# Tuning an antibody against a fungal FCP1 homology domain

The starting design was an antibody Fv, with a heavy chain (HC) and a light chain (LC), modelled against an FCP1 homology domain-containing protein from Dikarya. All structures and binding effects here came from computation, not experiment.

Target sequence: MVEVILNGRSMLYHVYKRPFVDYFLRKVSGWYTLVIFTASMQEYADPVIDWLDGGRGLFSRRFFRESCTQQQGGSYSKDLALVDEDLRRICLIDNSPISYSNHPANGIPIEGWISDPSDEALLDLLPVLDSLRFATDVRRILGIRGF

Starting design: VH: QVQLVQSGAEVKKPGASVKVSCKASGYTSSKDYSSWVRQAPGQGLEWMGVILFFFYTKYAQKLQGRVTMTTDTSTSTAYMELRSLRSDDTAVYYCARGKYDYLDVWGQGTTVTVSS VL: DIQMTQSPSSLSASVGDRVTITCRASEDIFRVLSWYQQKPGKAPKLLIYAASRLQTGVPSRFSGSGSGTDFTLTISSLQPEDFATYYCQQFDDYLTFGQGTKLEIK

A model of the two together, with the target as the first chain:
């Protein structure tokens, strides 16, 4: 359970971890500089990110809704140039293609998850993320059909 | 249902090379990847390497430099080539498909015998 | 590389017995561990993945448990067809199998 304070009210949220997320974060934190980029408000996201982090300092930076660009229809895009001007070495894992629509070649799609305890989507990303560590331009690898 | 059918048994002399094929039939997912596993007579399972899509490979350190894994996507066939064969390369060679944490579909095995 | 150590190397048991095979990883692998059964002359068959998830078609007498470094495969009531060698497996940077446990039916 995670407590969120909204407009001076304390609210308790049941928050569930996607299967293998702790293992995934351990692996990729040794390979990449990790950044959170979310369309959520900071007040909602920070308690969840802190809970997921567990005091480990996994995430070098956090970007919230104010860093996103709202699109028609209420969706948000995430400008990866805010993270680093060199797009050759950035990828965004996101369940919404609109999120990386400014930089489609940098997106890694993942299915959304709510509660399926048998989900292995994060594990499925590890071989590709391992291979991208040595790419001079991740966009060339991510453009290959079959990913 | 994916089925993996491997090429037939091979007898080779030391120093030669062997190339084993593994043809997939049925549905093939881009999220699956293929591993090669061998088993010497009376011994346990030994992972040789993995290939995912046509260029990503990772080989067991003991075999690095002697093994090459490739795919031909037009025929849904994976290949494993082992060079500079030695008598201790005598084994049954399996191809296997699955996900990161498991291998759920296995070929029937290909016996490779290396003898002088 | 992460080493996987199985115990015991072999055992004999009677039909109906409860059998426990253990597997220890040299590093924390969370629940990223699988179990396989191999009968003589056959390819291995996946039994358990994610430490405790039963593969489709595997009898419910098989169960897996553990997290971190210590894992257990249990056969709750041994059947004659369970004569086989059992392997645990992990995949971190490199895939490794345990050395195997040969189960003989008395």

Residues are numbered sequentially along each chain, not by an antibody scheme.

The HC lay along the target's helical stretch from E120 to S131. Its CDR-H2 loop offered a run of hydrophobic side chains to target P127, V128, I141 and I144, while CDR-H3 set Y100 among target Y23, L123, L126 and P127. The LC covered target F20 and the neighbouring helix, where acidic LC residues met target R26 and K27.

## 1. HC Y100I and LC R53K

Together, HC Y100I and LC R53K probably left the Fv binding far less tightly, by prediction. Isoleucine still touched target L123 and P127 but lost the tyrosine's contacts with Y23 and L126, including a hydrogen bond to Y23. Lysine dropped the arginine's hydrogen bond to the target P117 backbone. Either could have contributed, and the starting design remained the current lead.

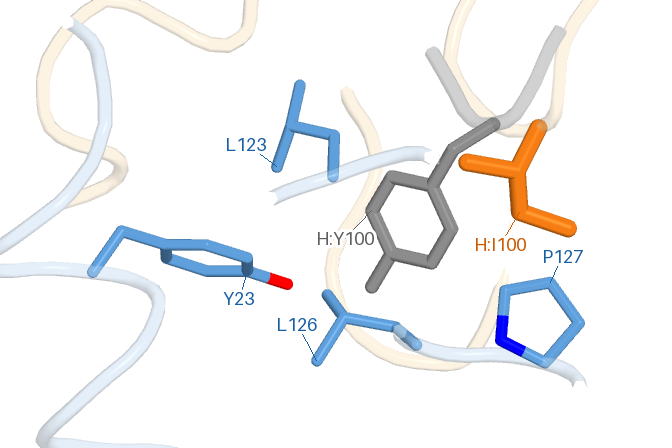
HC Y100I near target Y23, L123, L126 and P127, with the old side chain gray, the new one orange and target residues blue. In every panel, a dashed line is a polar contact in that particular model; the text counts only contacts that most of the models share.

## 2. LC R31E

LC R31E seemed favorable to predicted binding and became the current lead. Both side chains rested against target F20, so the direct contact did not explain the gain. Elsewhere, LC Y49 gained a hydrogen bond to target E120, and HC Y100 moved its hydrogen bond from target Y23 to D130. The charge reversal may have helped by letting the interface settle differently.

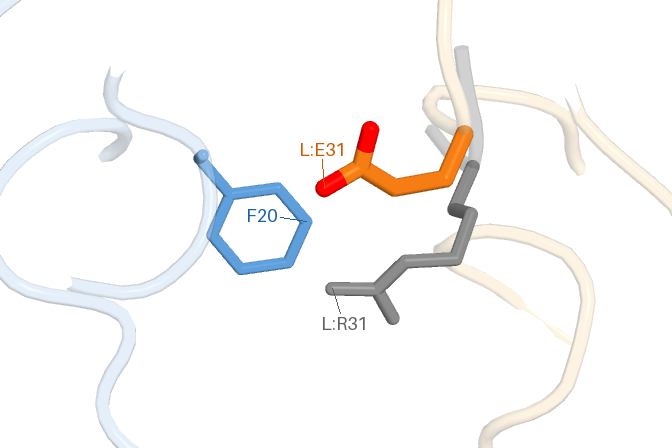
LC R31E beside target F20.

## 3. HC K99R and LC F30D

The HC K99R and LC F30D pair hurt predicted binding and was dropped. Arginine preserved the lysine's salt bridge to target D124. The LC phenylalanine had lain across target D22, Y23 and R26, whereas aspartate reached only Y23. That was the more visible loss, though this step could not separate the two mutations.

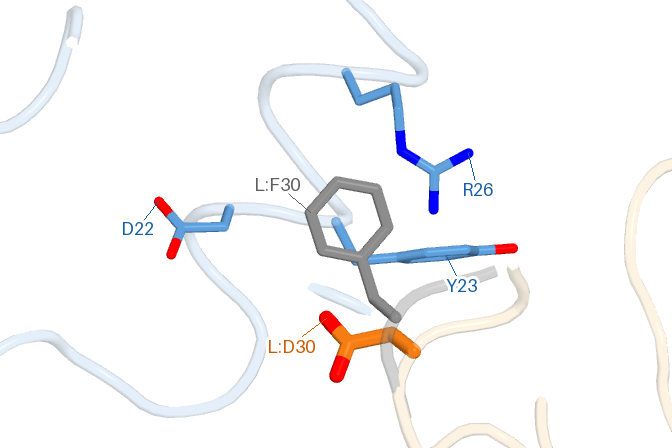
LC F30D with target D22, Y23 and R26.

## 4. HC Y33R and HC Y102N

For HC Y33R with HC Y102N, the predicted outcome was a loss of affinity. Tyrosine 33 had packed against target P127, which arginine only grazed, and asparagine gave up a faint contact with target E120. The HC K99 salt bridge to target D124 also disappeared. Aromatic rings pair well with proline, so that lost packing may have mattered. Neither mutation was kept.

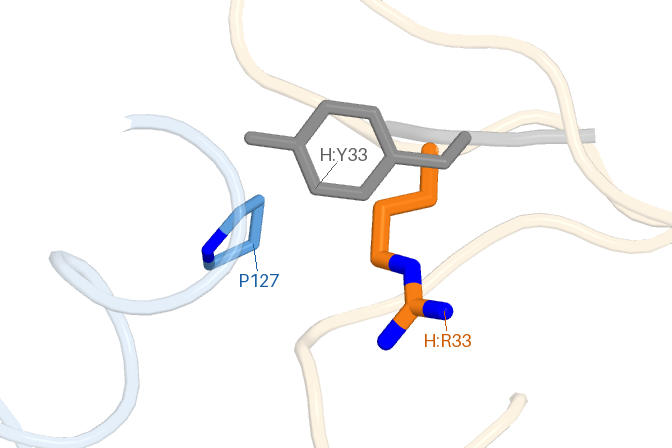
HC Y33R next to target P127.

## 5. LC F30D

On its own, LC F30D probably loosened the modelled binding, so the current lead stood. Contacts with target D22 and R26 again vanished, leaving only Y23. A broad ring appeared to suit this helix surface better than a short carboxylate, which would also bring negative charge near target D22.

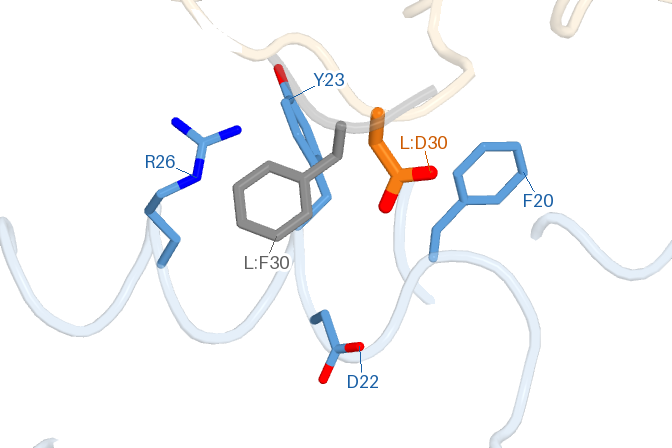
LC F30D among target F20, D22, Y23 and R26.

## 6. HC S30V and HC Y56F

Placed in the current lead, HC S30V and HC Y56F seemed unfavorable to predicted binding and were discarded. Position 30 merely traded a glancing contact with target G146 for one with R145. Phenylalanine 56 still sat against target D130 and S131, but lost contact with F134 and had no hydroxyl to bond to D130. That was a plausible cost, though not an isolated one.

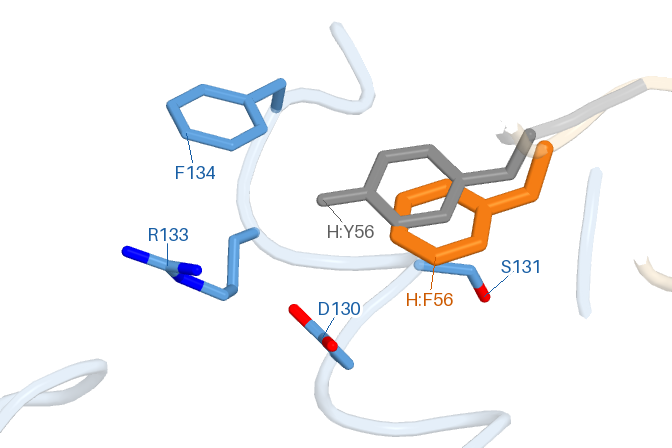
HC Y56F with target D130, S131, R133 and F134.

## 7. HC Y100F

The HC Y100F change hurt predicted binding badly and was not kept. Tyrosine had touched target W31, L126, P127 and D130, hydrogen-bonding to the last. Phenylalanine held on to L126 and P127 but met Y23 in place of the other two, and LC Y49 lost its bond to target E120. Only a hydroxyl had been removed, suggesting that the polar tip helped seat the ring.

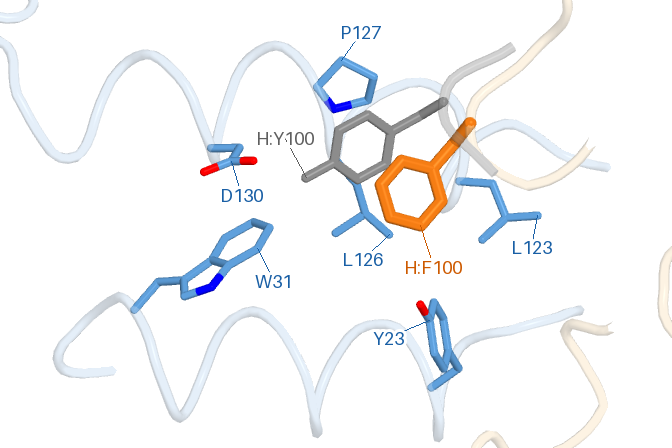
HC Y100F among target Y23, W31, L123, L126, P127 and D130.

## 8. HC F55L and LC Y49F

With HC F55L and LC Y49F, the prediction was lower affinity, and the current lead stayed. Leucine made no lasting target contact where phenylalanine had reached I141. At LC 49, a framework position, removing the hydroxyl ended the hydrogen bond to target E120 and most of the packing there. Both sites lost something, so neither could be singled out.

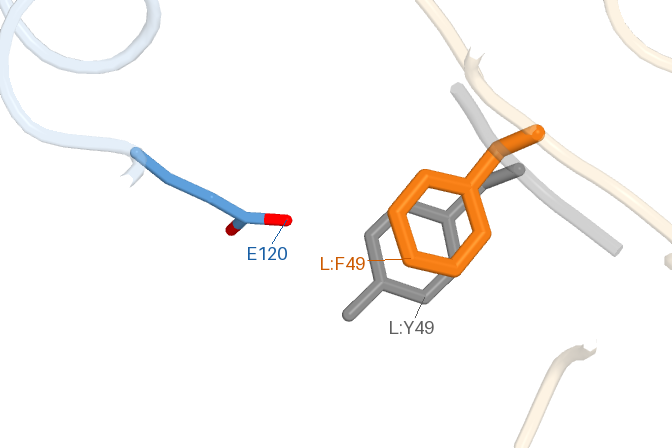
LC Y49F beside target E120.

## 9. HC Y33V and LC D28T

HC Y33V plus LC D28T probably weakened binding in the model and went no further. Valine still touched target P127, but threonine only brushed target R26, losing the backbone hydrogen bond made by the aspartate residue. Hydrogen bonds from HC Y56 to target D130 and LC Y49 to target E120 also went, so the cost may have been spread across the interface.

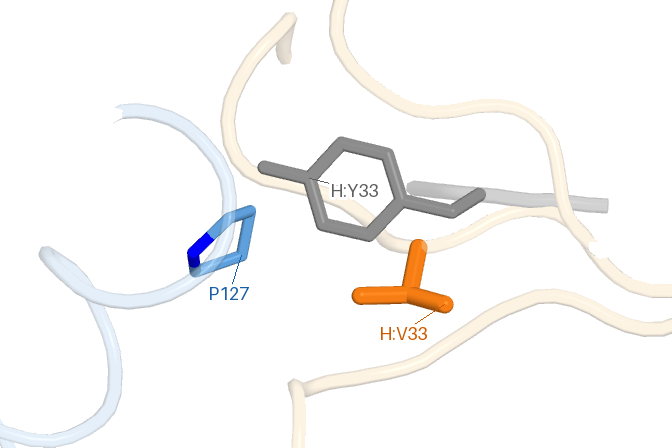
HC Y33V against target P127.

## 10. HC Y56H and LC R53K

HC Y56H with LC R53K appeared highly unfavorable to predicted binding, and both were set aside. Histidine retained target F134 but let go of D130 and S131. The LC arginine had touched target F20 and S118, bonded to the P117 and S118 backbones, and formed a salt bridge with E120. Lysine kept only the P117 bond, perhaps because one amine cannot span as many partners as a guanidinium group.

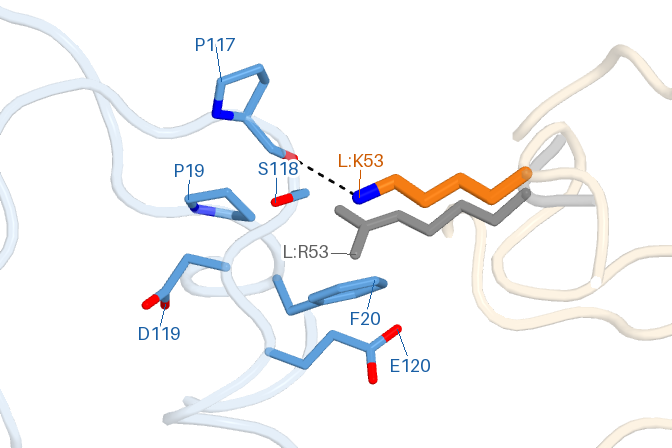
LC R53K with target P19, F20, P117, S118, D119 and E120.

## 11. HC Y100V

The HC Y100V change reduced predicted affinity, leaving the current lead in place. Valine reached only target P127, abandoning W31, L126 and D130, and the acidic HC D101 came close to the like-charged target E120. Valine was presumably too short for the site, although the contacts did not explain why it cost less than phenylalanine had.

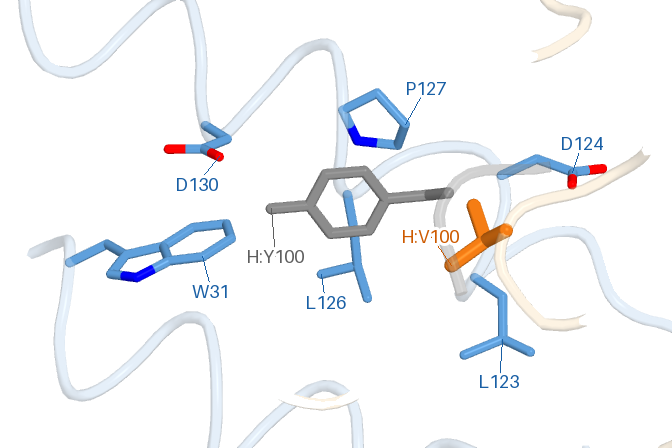
HC Y100V among target W31, L123, D124, L126, P127 and D130.

## 12. HC F55V

For HC F55V, the computed result was a loss of affinity, and it was not adopted. Like leucine before it, valine lost target I141 and found no stable replacement. A new hydrogen bond from HC S30 to the target R145 backbone did not compensate. This position seemed to need the reach of a ring as well as hydrophobicity.

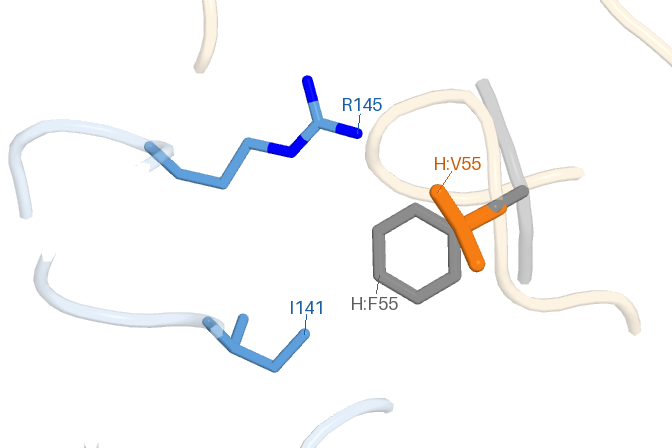
HC F55V near target I141 and R145.

## 13. HC Y56N and LC F30H

HC Y56N and LC F30H probably left modelled binding much weaker, so neither was retained. Histidine preserved the LC contacts with target D22, Y23 and R26. Asparagine kept only target S131, losing D130 and F134, while HC L52 and F55 slipped off target P127 and I141. This pointed toward a disturbed CDR-H2, without ruling out a cost from the histidine.

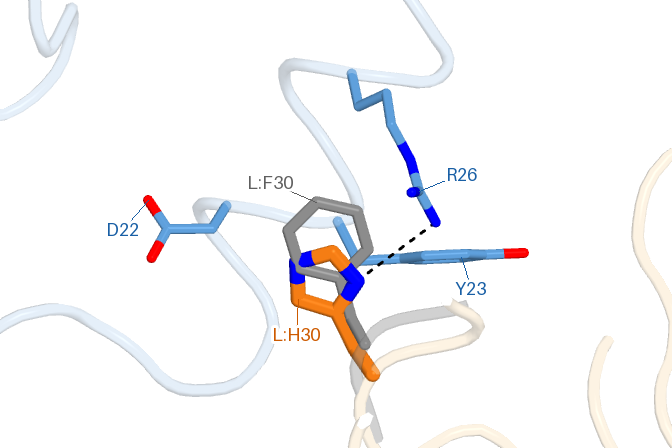
LC F30H with target D22, Y23 and R26.

## 14. HC K31R and HC K99R

HC K31R and HC K99R together seemed favorable to predicted binding, giving a new current lead. Lysine 31 had lacked a consistent partner, whereas arginine bonded to the target D124 backbone and lay against V128. Arginine 99 kept the salt bridge to target D124, added one to E120, and packed against L123 and D124. Arginine's reach and multiple hydrogen-bond donors plausibly suited this acidic helix, but the credit belonged to the pair.

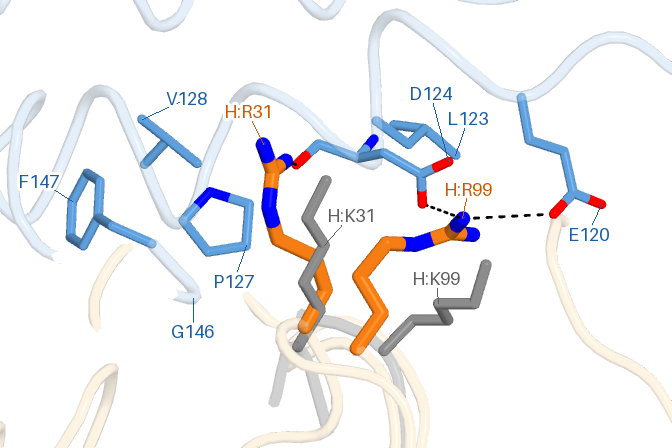
HC K99R and HC K31R with target E120, L123, D124, P127, V128, G146 and F147.

## 15. HC T28I and HC Y100F

The HC T28I and HC Y100F combination sharply hurt predicted binding and was dropped. Neither residue at position 28 engaged the target steadily. Phenylalanine 100 kept target L126 and P127 and added Y23, while HC R99 lost target L123 and HC F55 lost target F147. The result echoed step 7, yet this lead's tyrosine showed no hydrogen bond to D130, so that bond alone could not explain the preference.

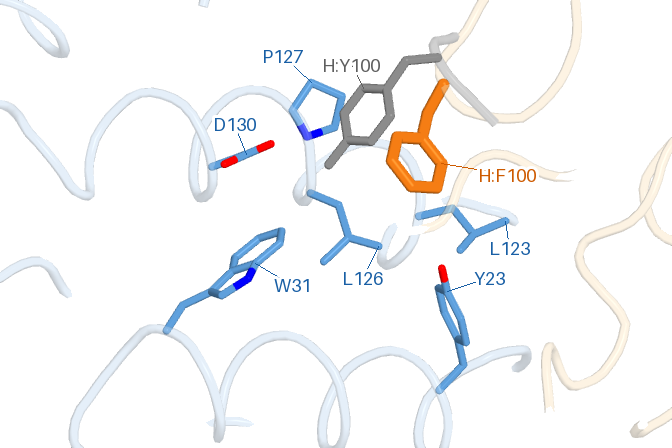
HC Y100F surrounded by target Y23, W31, L123, L126, P127 and D130.

## The final design

The best design came from step 14 and carried LC R31E, HC K31R and HC K99R. Its predicted binding was far better than the starting design's, and its interface was modelled with confidence.

Final design: VH: QVQLVQSGAEVKKPGASVKVSCKASGYTSSRDYSSWVRQAPGQGLEWMGVILFFFYTKYAQKLQGRVTMTTDTSTSTAYMELRSLRSDDTAVYYCARGRYDYLDVWGQGTTVTVSS VL: DIQMTQSPSSLSASVGDRVTITCRASEDIFEVLSWYQQKPGKAPKLLIYAASRLQTGVPSRFSGSGSGTDFTLTISSLQPEDFATYYCQQFDDYLTFGQGTKLEIK

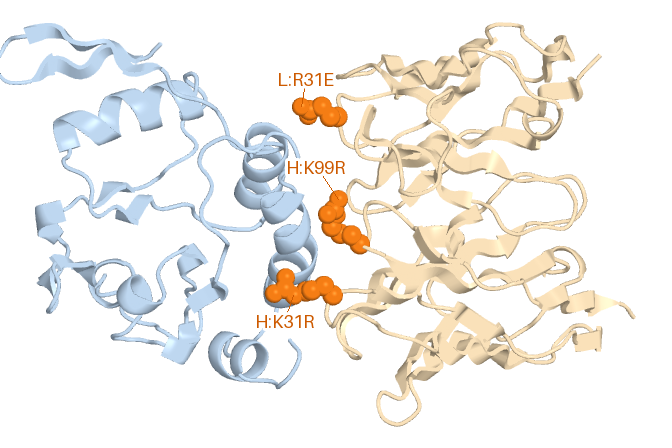
The whole final complex, with the target pale blue, the binder pale orange and side chains that differ from the start as orange spheres.

## What this target wants

The predictions favored aromatic coverage of the target's helices and nearby hydrophobic patch. Single mutations supported tyrosine at HC 100 against target L126 and P127, phenylalanine at HC 55 against target I141, and phenylalanine at LC 30 across target D22, Y23 and R26. Tyrosine at HC 56, bonding to target D130, also looked preferred, as did HC Y33 and LC Y49, though these were changed only in pairs.

Around that core, the predictions favored arginines facing the acidic stretch at target E120 and D124: HC R31 and R99 together, and probably LC R53. Glutamate beat arginine at LC 31, for reasons that stayed unclear. LC D92 and D93 complemented target R26 and K27, but were never varied.

The changes to avoid, on these predictions, were shrinking the contact rings, stripping hydroxyls from interface tyrosines, especially HC Y100, and assuming that lysine could stand in for arginine.